Biochemist: The target is an HPt domain-containing protein from Aliidiomarina.

Target sequence: MQGKDAQLDTELLQQYVEILGKEGIAASFITFESMCPQYLQELHGLMGLENETAIRQCAHKMKGSCRSLGFIRLGQSMEVIEKEQWTMAQLEARVSAWGPMMHEDIAAAKAWLANQT

Starting nanobody: QVQLVESGGGVVQPGRSLRLSCAASGSIGSILFVGWYRQAPGKQRELVASIFVAIGSKNYADSVKGRFTISRDNSKNTMYLQMNSLKPEDTAVYYCYALVDDDDDGDSGYGDLYWGQGTQVTVSS

Predicted starting complex, target first:
Amino acid sequence: MQGKDAQLDTELLQQYVEILGKEGIAASFITFESMCPQYLQELHGLMGLENETAIRQCAHKMKGSCRSLGFIRLGQSMEVIEKEQWTMAQLEARVSAWGPMMHEDIAAAKAWLANQT
Amino acid sequence: QVQLVESGGGVVQPGRSLRLSCAASGSIGSILFVGWYRQAPGKQRELVASIFVAIGSKNYADSVKGRFTISRDNSKNTMYLQMNSLKPEDTAVYYCYALVDDDDDGDSGYGDLYWGQGTQVTVSS
């Protein structure tokens, strides 16, 4: 069982490899990677408007995308935005940290997949 | 939990079309991955088509690419399989399935598989 702070849910990803083969899950990582700039642009726009309800809704959507592909800590970070109390400064810090973390975790997922036979 | 009900199976001639439906009920917001498997007599179960729900990416078995199309109608919680140019080798029981987050509030990232009861598709002259 993967912990809350892990990068990847490798048990879930192994399930996907069995169902889809490596090419199937690889295509999904590429789709997720292409969605992330749109998510961040949407979040930044909502932060500029200080629209807390819409920010939480966007985080909920991002959390779902992360969890569906086994991105544990990326999803956990969005859950904090969705469900916890925060200041705008805390929100800005979290969103700023999420971008680099997302690049790191996508790279880790691709590397993990390349090592599967 | 999630319940899946298939419909749309039947007996058709080669070259014709069918559309299968899979209606989902229960904890729909926790569904991660949905799709169709089929099992022909004496054969192992075969993945046909699938969708990652949150990101929308689709996958197809090589044997059905270009002939079958998977789709979802989010407003009806219904998944479809459009099957064109049917061949005798497409004869099978078709099952919809879903990989579902096992926590109702969506906090868990791990899933359980749910299956429908299946719908028979028979392609014969």
């Amino acid at each position: 069982m993967q912990g809350k702070d892990a990068q990847l849910d490798t048990e879930l990803l192994q399930q996907y490899v069995e169902i889809l083969g490596k090419e199937g899950i690889a295509a999904s990582f590429i789709t997720f990677e292409s969605m992330c700039p749109q998510y961040l642009q949407e979040l930044h726009g909502l932060m500029g408007l200080e629209n807390e309800t819409a920010i939480r809704q966007c985080a909920h959507k991002m959390k779902g995308s992360c969890r569906s592909l086994g991105f544990i800590r990326l999803g956990q970070s969005m859950e904090v935005i969705e469900k916890e109390q925060w200041t705008m400064a805390q929100l800005e810090a979290r969103v700023s940290a999420w971008g680099p973390m997302m690049h790191e975790d996508i790279a880790a997922a691709k590397a993990w997949l390349a090592n599967q036979t | 939990q999630v319940q899946l009900v298939e419909s749309g199976g039947g007996v058709v001639q080669p070259g014709r079309s069918l559309r299968l439906s899979c209606a989902a009920s229960g904890s729909i917001g926790s569904i991660l991955f949905v799709g169709w498997y089929r099992q022909a007599p004496g054969k192992q179960r075969e993945l046909v088509a699938s969708i990652f729900v949150a990101i929308g990416s689709k996958n197809y078995a090589d044997s059905v690419k270009g002939r079958f199309t998977i789709s979802r109608d989010n407003s009806k919680n219904t998944m479809y399989l459009q099957m064109n140019s049917l061949k005798p080798e497409d004869t099978a029981v078709y099952y919809c399935y879903a990989l579902v987050d096992d926590d109702d509030d969506g906090d868990s990232g791990y899933g359980d598989l749910y299956w429908g009861q299946g719908t028979q598709v028979t392609v014969s002259s």

Structural biologist: All structures and binding effects here are computed, not measured.

Biochemist: Numbering sequentially along each chain, what does Phe33Leu do? That CDR1 residue rests against the target's Tyr16, Ile19 and Leu20.

Structural biologist: It is predicted to improve binding and becomes the parent. Leucine keeps those partners and may fit this hydrophobic patch more comfortably than a rigid ring. The binder's Leu99 also reaches Ile19, and its Gly111 backbone hydrogen-bonds to target Gln15.

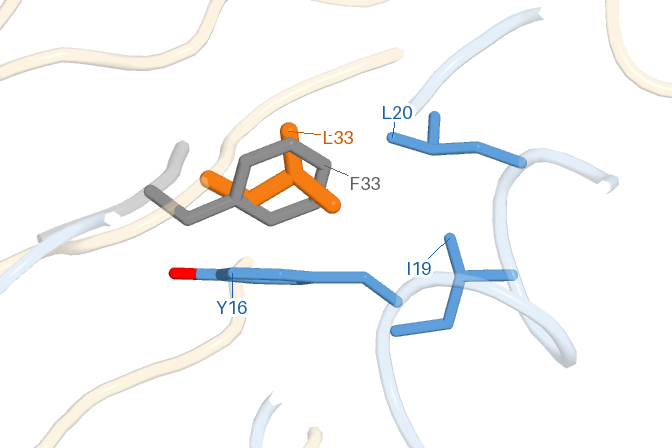
Phe33Leu beside target Tyr16, Ile19 and Leu20, with the old side chain gray, the new one orange and target residues blue. The close-ups each come from a single predicted structure, whose polar contacts are dashed; the text follows the consensus of the predictions, so the two can differ.

Biochemist: And Leu33Arg, on that same patch?

Structural biologist: Predicted binding is greatly reduced. No reliable pose emerges, but burying a charge among hydrophobic side chains is probably costly.

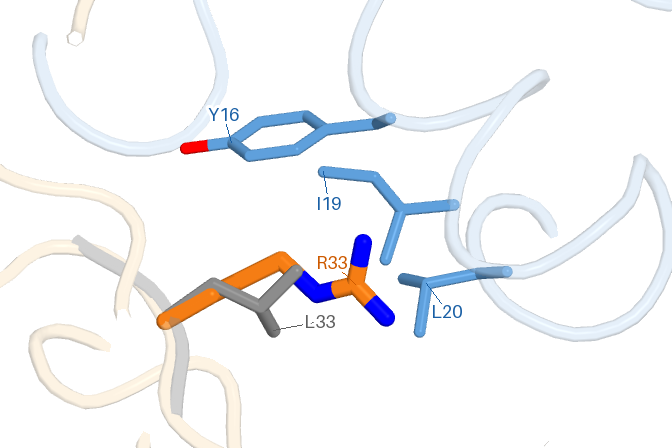
Leu33Arg laid onto the parent's pose, with target Tyr16, Ile19 and Leu20.

Biochemist: What about Gly106Gln + Asp107Ser in CDR3? The glycine grazes target Arg67, and the aspartate has no stable partner.

Structural biologist: Predicted binding is essentially unchanged. Gln106 only brushes Arg67 and Ser107 only brushes target Asp9, so both stay peripheral.

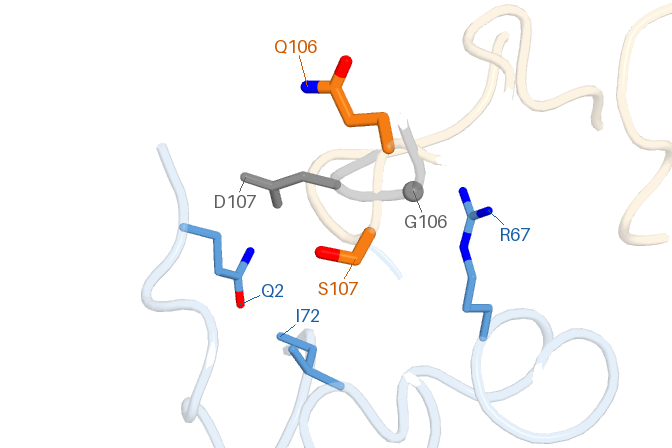
Gly106Gln + Asp107Ser with target Gln2, Arg67 and Ile72.

Biochemist: Leu33Val + Gly109Arg? The leucine covers the hydrophobic patch, and the CDR3 glycine makes a backbone-to-backbone hydrogen bond with target Leu12.

Structural biologist: This design is predicted to bind worse. The shorter valine reaches only Tyr16, while Arg109 loses the hydrogen bond and merely skims Leu12. Either loss could be responsible.

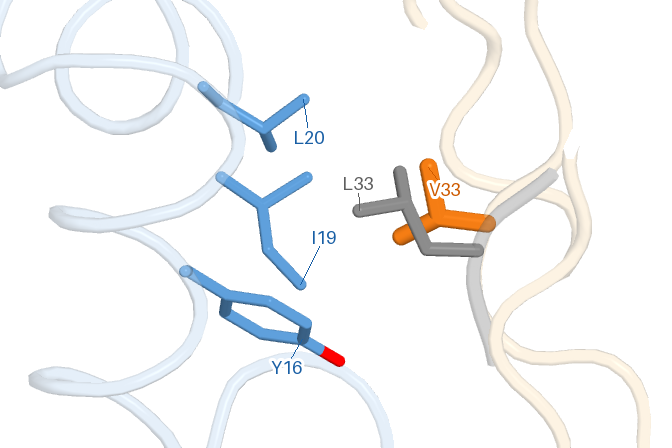
Leu33Val with target Tyr16, Ile19 and Leu20.

Biochemist: How about Leu33Met + Phe52Gln? Near Leu33's patch, Phe52 of CDR2 nestles among target Tyr16, Leu20, Ile25, Ser28 and Leu69.

Structural biologist: The pair is predicted to impair binding severely. Methionine keeps leucine's partners. Gln52 retains Tyr16 and hydrogen-bonds to Ser28, but gives up the aliphatic contacts, and the binder's Ser57 loses its own bond to Ser28. I suspect the missing ring, though neither change is isolated.

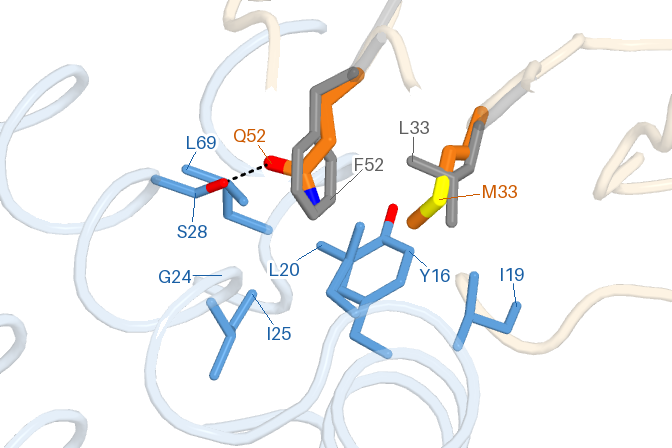
Leu33Met + Phe52Gln with target Tyr16, Ile19, Leu20, Ile25, Ser28 and Leu69.

Biochemist: Also in CDR2, Ser50Asn + Asn59Ala? The serine hardly reaches target Leu20, and the asparagine lies against target Gly24.

Structural biologist: The parent and this design are predicted to bind about equally. Asn50 meets Leu20 and binder Leu113 meets Ile19, while Ala59 loses contact and Ser57 loses its bond to Ser28. Gains and losses may cancel.

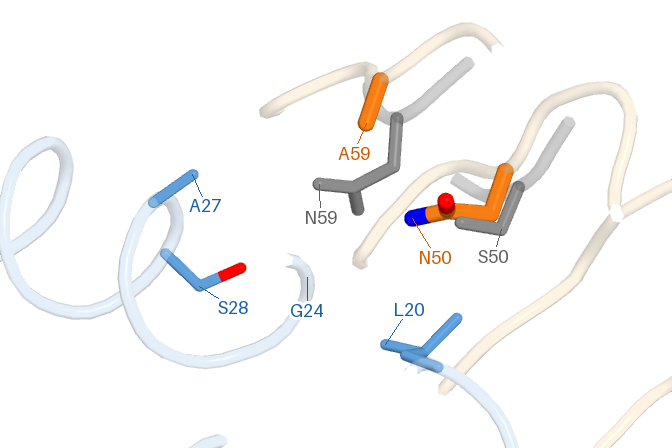
Ser50Asn + Asn59Ala with target Leu20, Gly24, Ala27 and Ser28.

Biochemist: Tyr110Asn, where the CDR3 ring leans on target Gln15?

Structural biologist: Predicted binding stays about level. Asparagine also leans on Gln15, suggesting that this contact needs no ring.

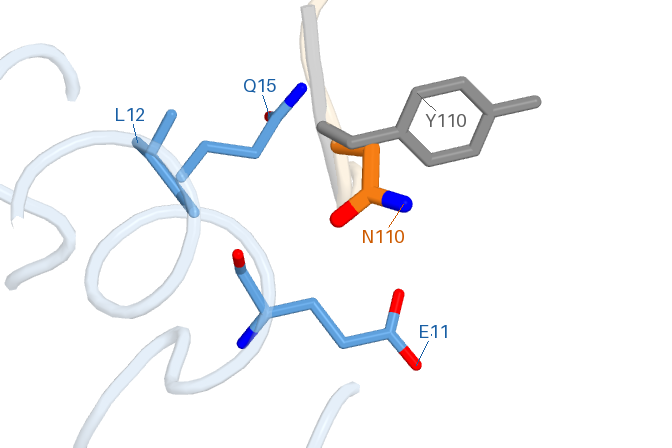
Tyr110Asn with target Glu11, Leu12 and Gln15.

Biochemist: And Leu99Phe? This CDR3 leucine touches target Tyr16 and Ile19.

Structural biologist: There is little difference in predicted binding. Phenylalanine keeps both and adds target Leu12 and Gln15, so wider contact alone brings no evident benefit.

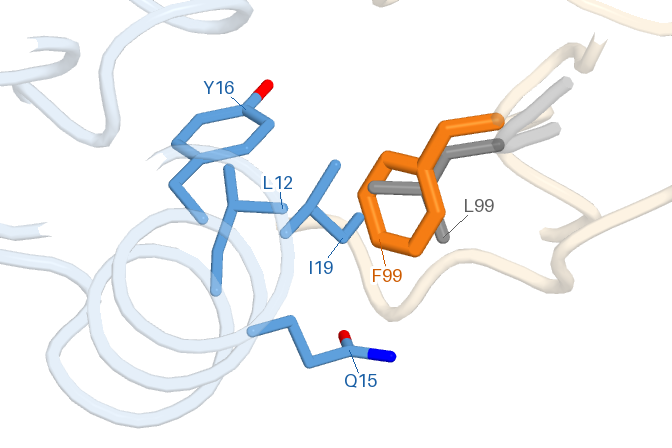
Leu99Phe with target Leu12, Gln15, Tyr16 and Ile19.

Biochemist: What does Leu33Ser do, replacing the side chain against target Tyr16, Ile19 and Leu20?

Structural biologist: It is predicted to bind far worse. Serine scarcely reaches Tyr16, and although binder Tyr37 and Leu113 now touch Ile19, a small polar residue probably leaves the patch poorly covered.

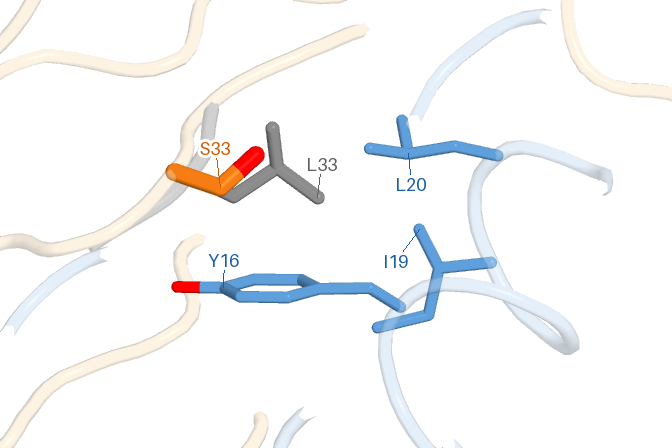
Leu33Ser with target Tyr16, Ile19 and Leu20.

Biochemist: Take Leu99Phe + Gly111Arg. The leucine touches target Tyr16 and Ile19, and the CDR3 glycine's backbone bonds to target Gln15.

Structural biologist: Predicted binding is improved, making this the parent. Phe99 spreads out as before. Arg111 forms a salt bridge with target Asp9, lies against Leu12 and hydrogen-bonds to Gln15. Since Leu99Phe alone is neutral, arginine probably supplies the gain, though it may need Phe99 alongside.

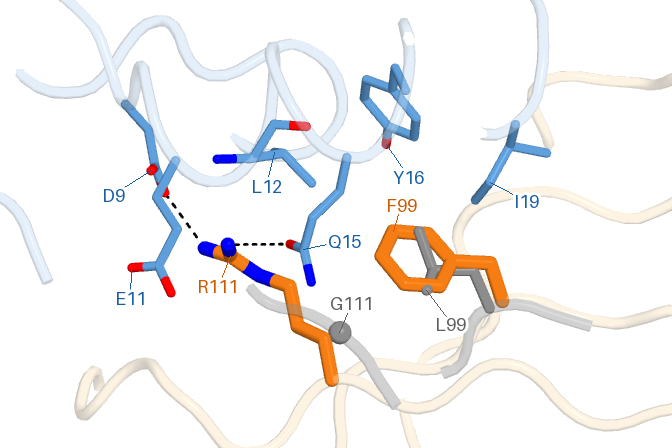
Leu99Phe + Gly111Arg with target Asp9, Leu12, Gln15, Tyr16 and Ile19.

Biochemist: Next is Leu32Arg, at a CDR1 leucine resting on target Ser68.

Structural biologist: That is predicted to impair binding. Arginine leaves Ser68 for target Leu12 and a hydrogen bond to the Arg67 backbone, and binder Asp105 gains salt bridges with target Lys63 and Lys83. These gains don't explain the result; perhaps losing leucine's fit, or placing a positive charge near Arg67, outweighs them.

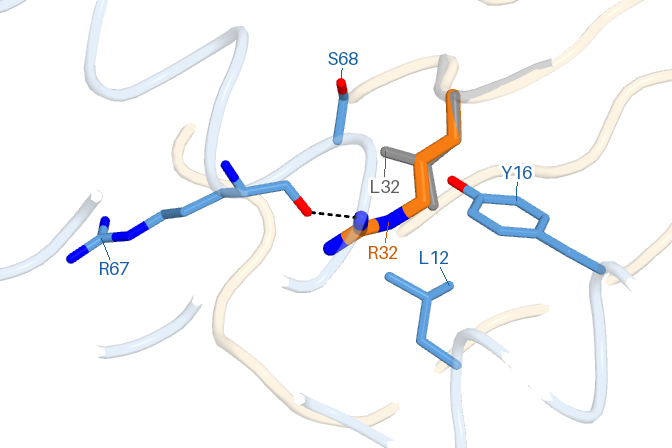
Leu32Arg with target Leu12, Tyr16, Arg67 and Ser68.

Biochemist: Phe52Tyr + Ser108Ala? The ring occupies its mostly hydrophobic pocket, while the CDR3 serine grazes target Met1 and Glu11.

Structural biologist: Predicted binding is reduced. Tyr52 loses target Ile25, and Ala108 has no lasting contact. The hydroxyl may suit the pocket poorly, but this design cannot separate the changes.

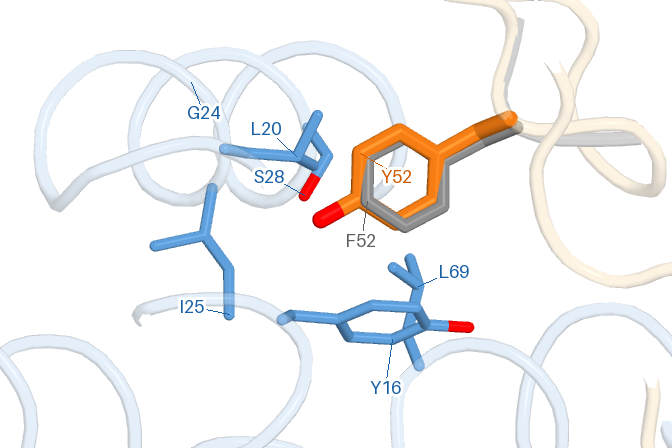
Phe52Tyr with target Tyr16, Leu20, Ile25, Ser28 and Leu69.

Biochemist: What of Val34Thr + Asp102Ser, in CDR1 and CDR3? Neither original residue has a steady target partner.

Structural biologist: The design is predicted to bind better and becomes the parent. Neither new residue has a steady partner either, but binder Asp105 gains salt bridges with target Lys63 and Lys83, and Asp107 settles against Arg67. The effect may be indirect, through loop shape, and I can't assign it to either change.

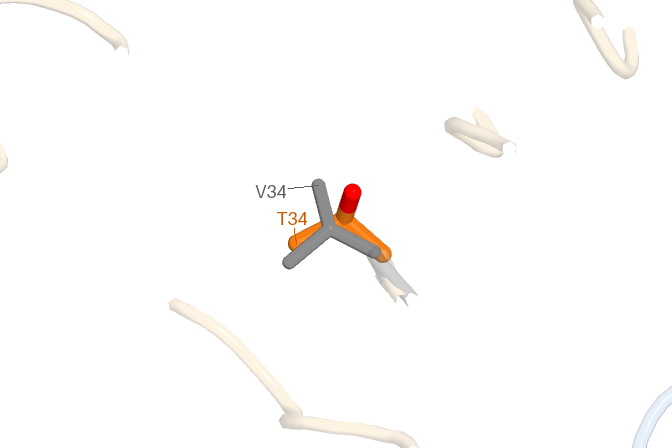
Val34Thr, with no target residue close enough to be drawn.

Biochemist: And Tyr97Asn, where the base of CDR3 touches target Ile19?

Structural biologist: Predicted binding hardly moves. Asparagine loses Ile19 and binder Phe99 loses Leu12, so those contacts seem dispensable.

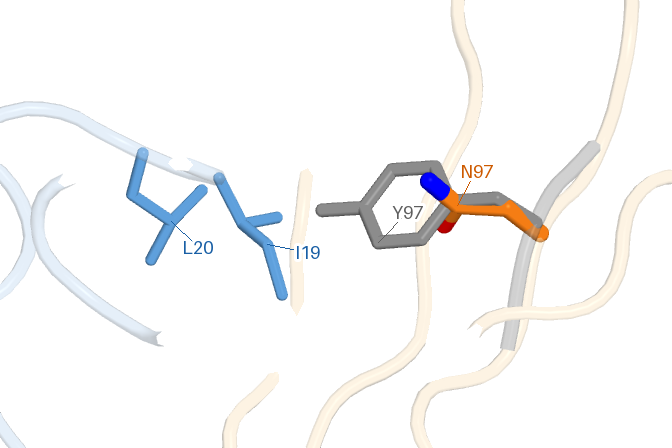
Tyr97Asn with target Ile19 and Leu20.

Biochemist: Leu33Arg + Tyr97Phe? Both original residues touch target Ile19, and the leucine also meets Tyr16 and Leu20.

Structural biologist: This pair is predicted to bind much worse. Phe97 keeps Ile19. Arg33 loses it and hydrogen-bonds to target Ser28, while binder Phe52 slips off Leu20 and Ile55 off Leu69. Given Leu33Arg's earlier result alone, the charge probably disrupts this hydrophobic cluster.

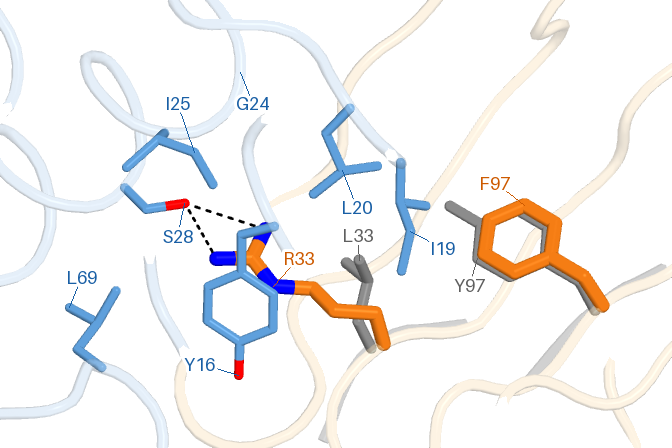
Leu33Arg + Tyr97Phe with target Tyr16, Ile19, Leu20, Ser28 and Leu69.

Biochemist: What about Phe52Tyr by itself, at the ring surrounded by target Tyr16, Leu20, Ile25, Ser28 and Leu69?

Structural biologist: Binding is predicted to be worse. Tyrosine gains a hydrogen bond to Ser28 but again loses Ile25, and binder Ser57 comes off Ser28. As with glutamine, polarity here seems a poor exchange for hydrophobic fit.

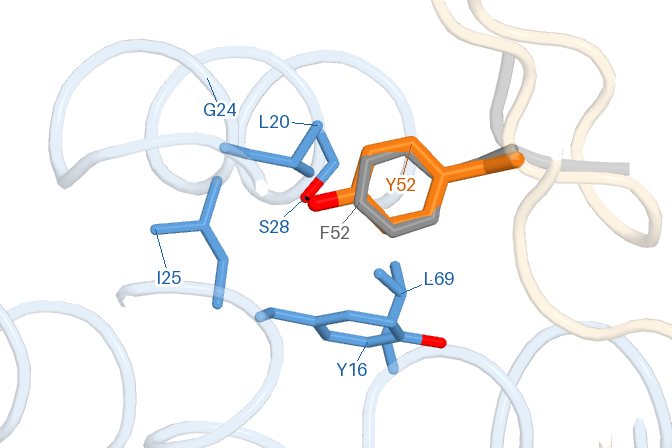
Phe52Tyr with target Tyr16, Leu20, Ile25, Ser28 and Leu69.

Biochemist: Which design is best overall?

Structural biologist: The one carrying Phe33Leu + Val34Thr + Leu99Phe + Asp102Ser + Gly111Arg. It is predicted to bind far better than the start, with a confidently modelled interface.

Final nanobody: QVQLVESGGGVVQPGRSLRLSCAASGSIGSILLTGWYRQAPGKQRELVASIFVAIGSKNYADSVKGRFTISRDNSKNTMYLQMNSLKPEDTAVYYCYAFVDSDDDGDSGYRDLYWGQGTQVTVSS

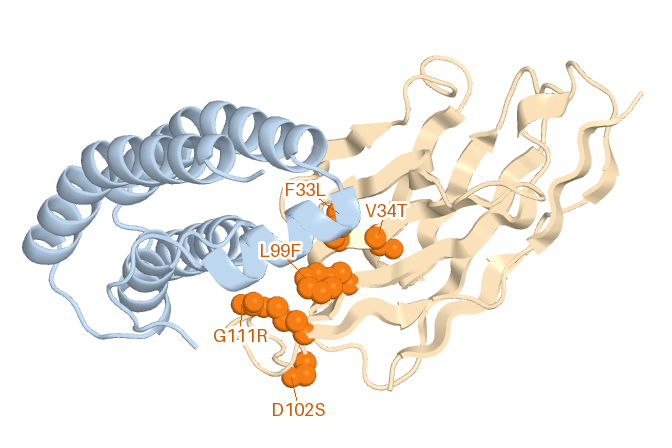
The final complex, with the target pale blue, the binder pale orange and side chains that differ from the start as orange spheres.

Biochemist: So what does this target want from a binder?

Structural biologist: The predictions favor hydrophobic cover for its helical face: binder Leu33 on target Tyr16, Ile19 and Leu20, and binder Phe52 reaching Ile25 and Leu69. Binder Ile55, never varied, extends that cover toward target Met35, and position 99 accepts leucine or phenylalanine.

At the edges they favor complementary charges: binder Arg111 against target Asp9, and possibly binder Asp105 against target Lys63 and Lys83. Binder positions 97 and 110 tolerate losing their rings. The predictions argue against arginine at binder position 32, charged or small side chains at 33, and polar groups at 52, even when these add a hydrogen bond.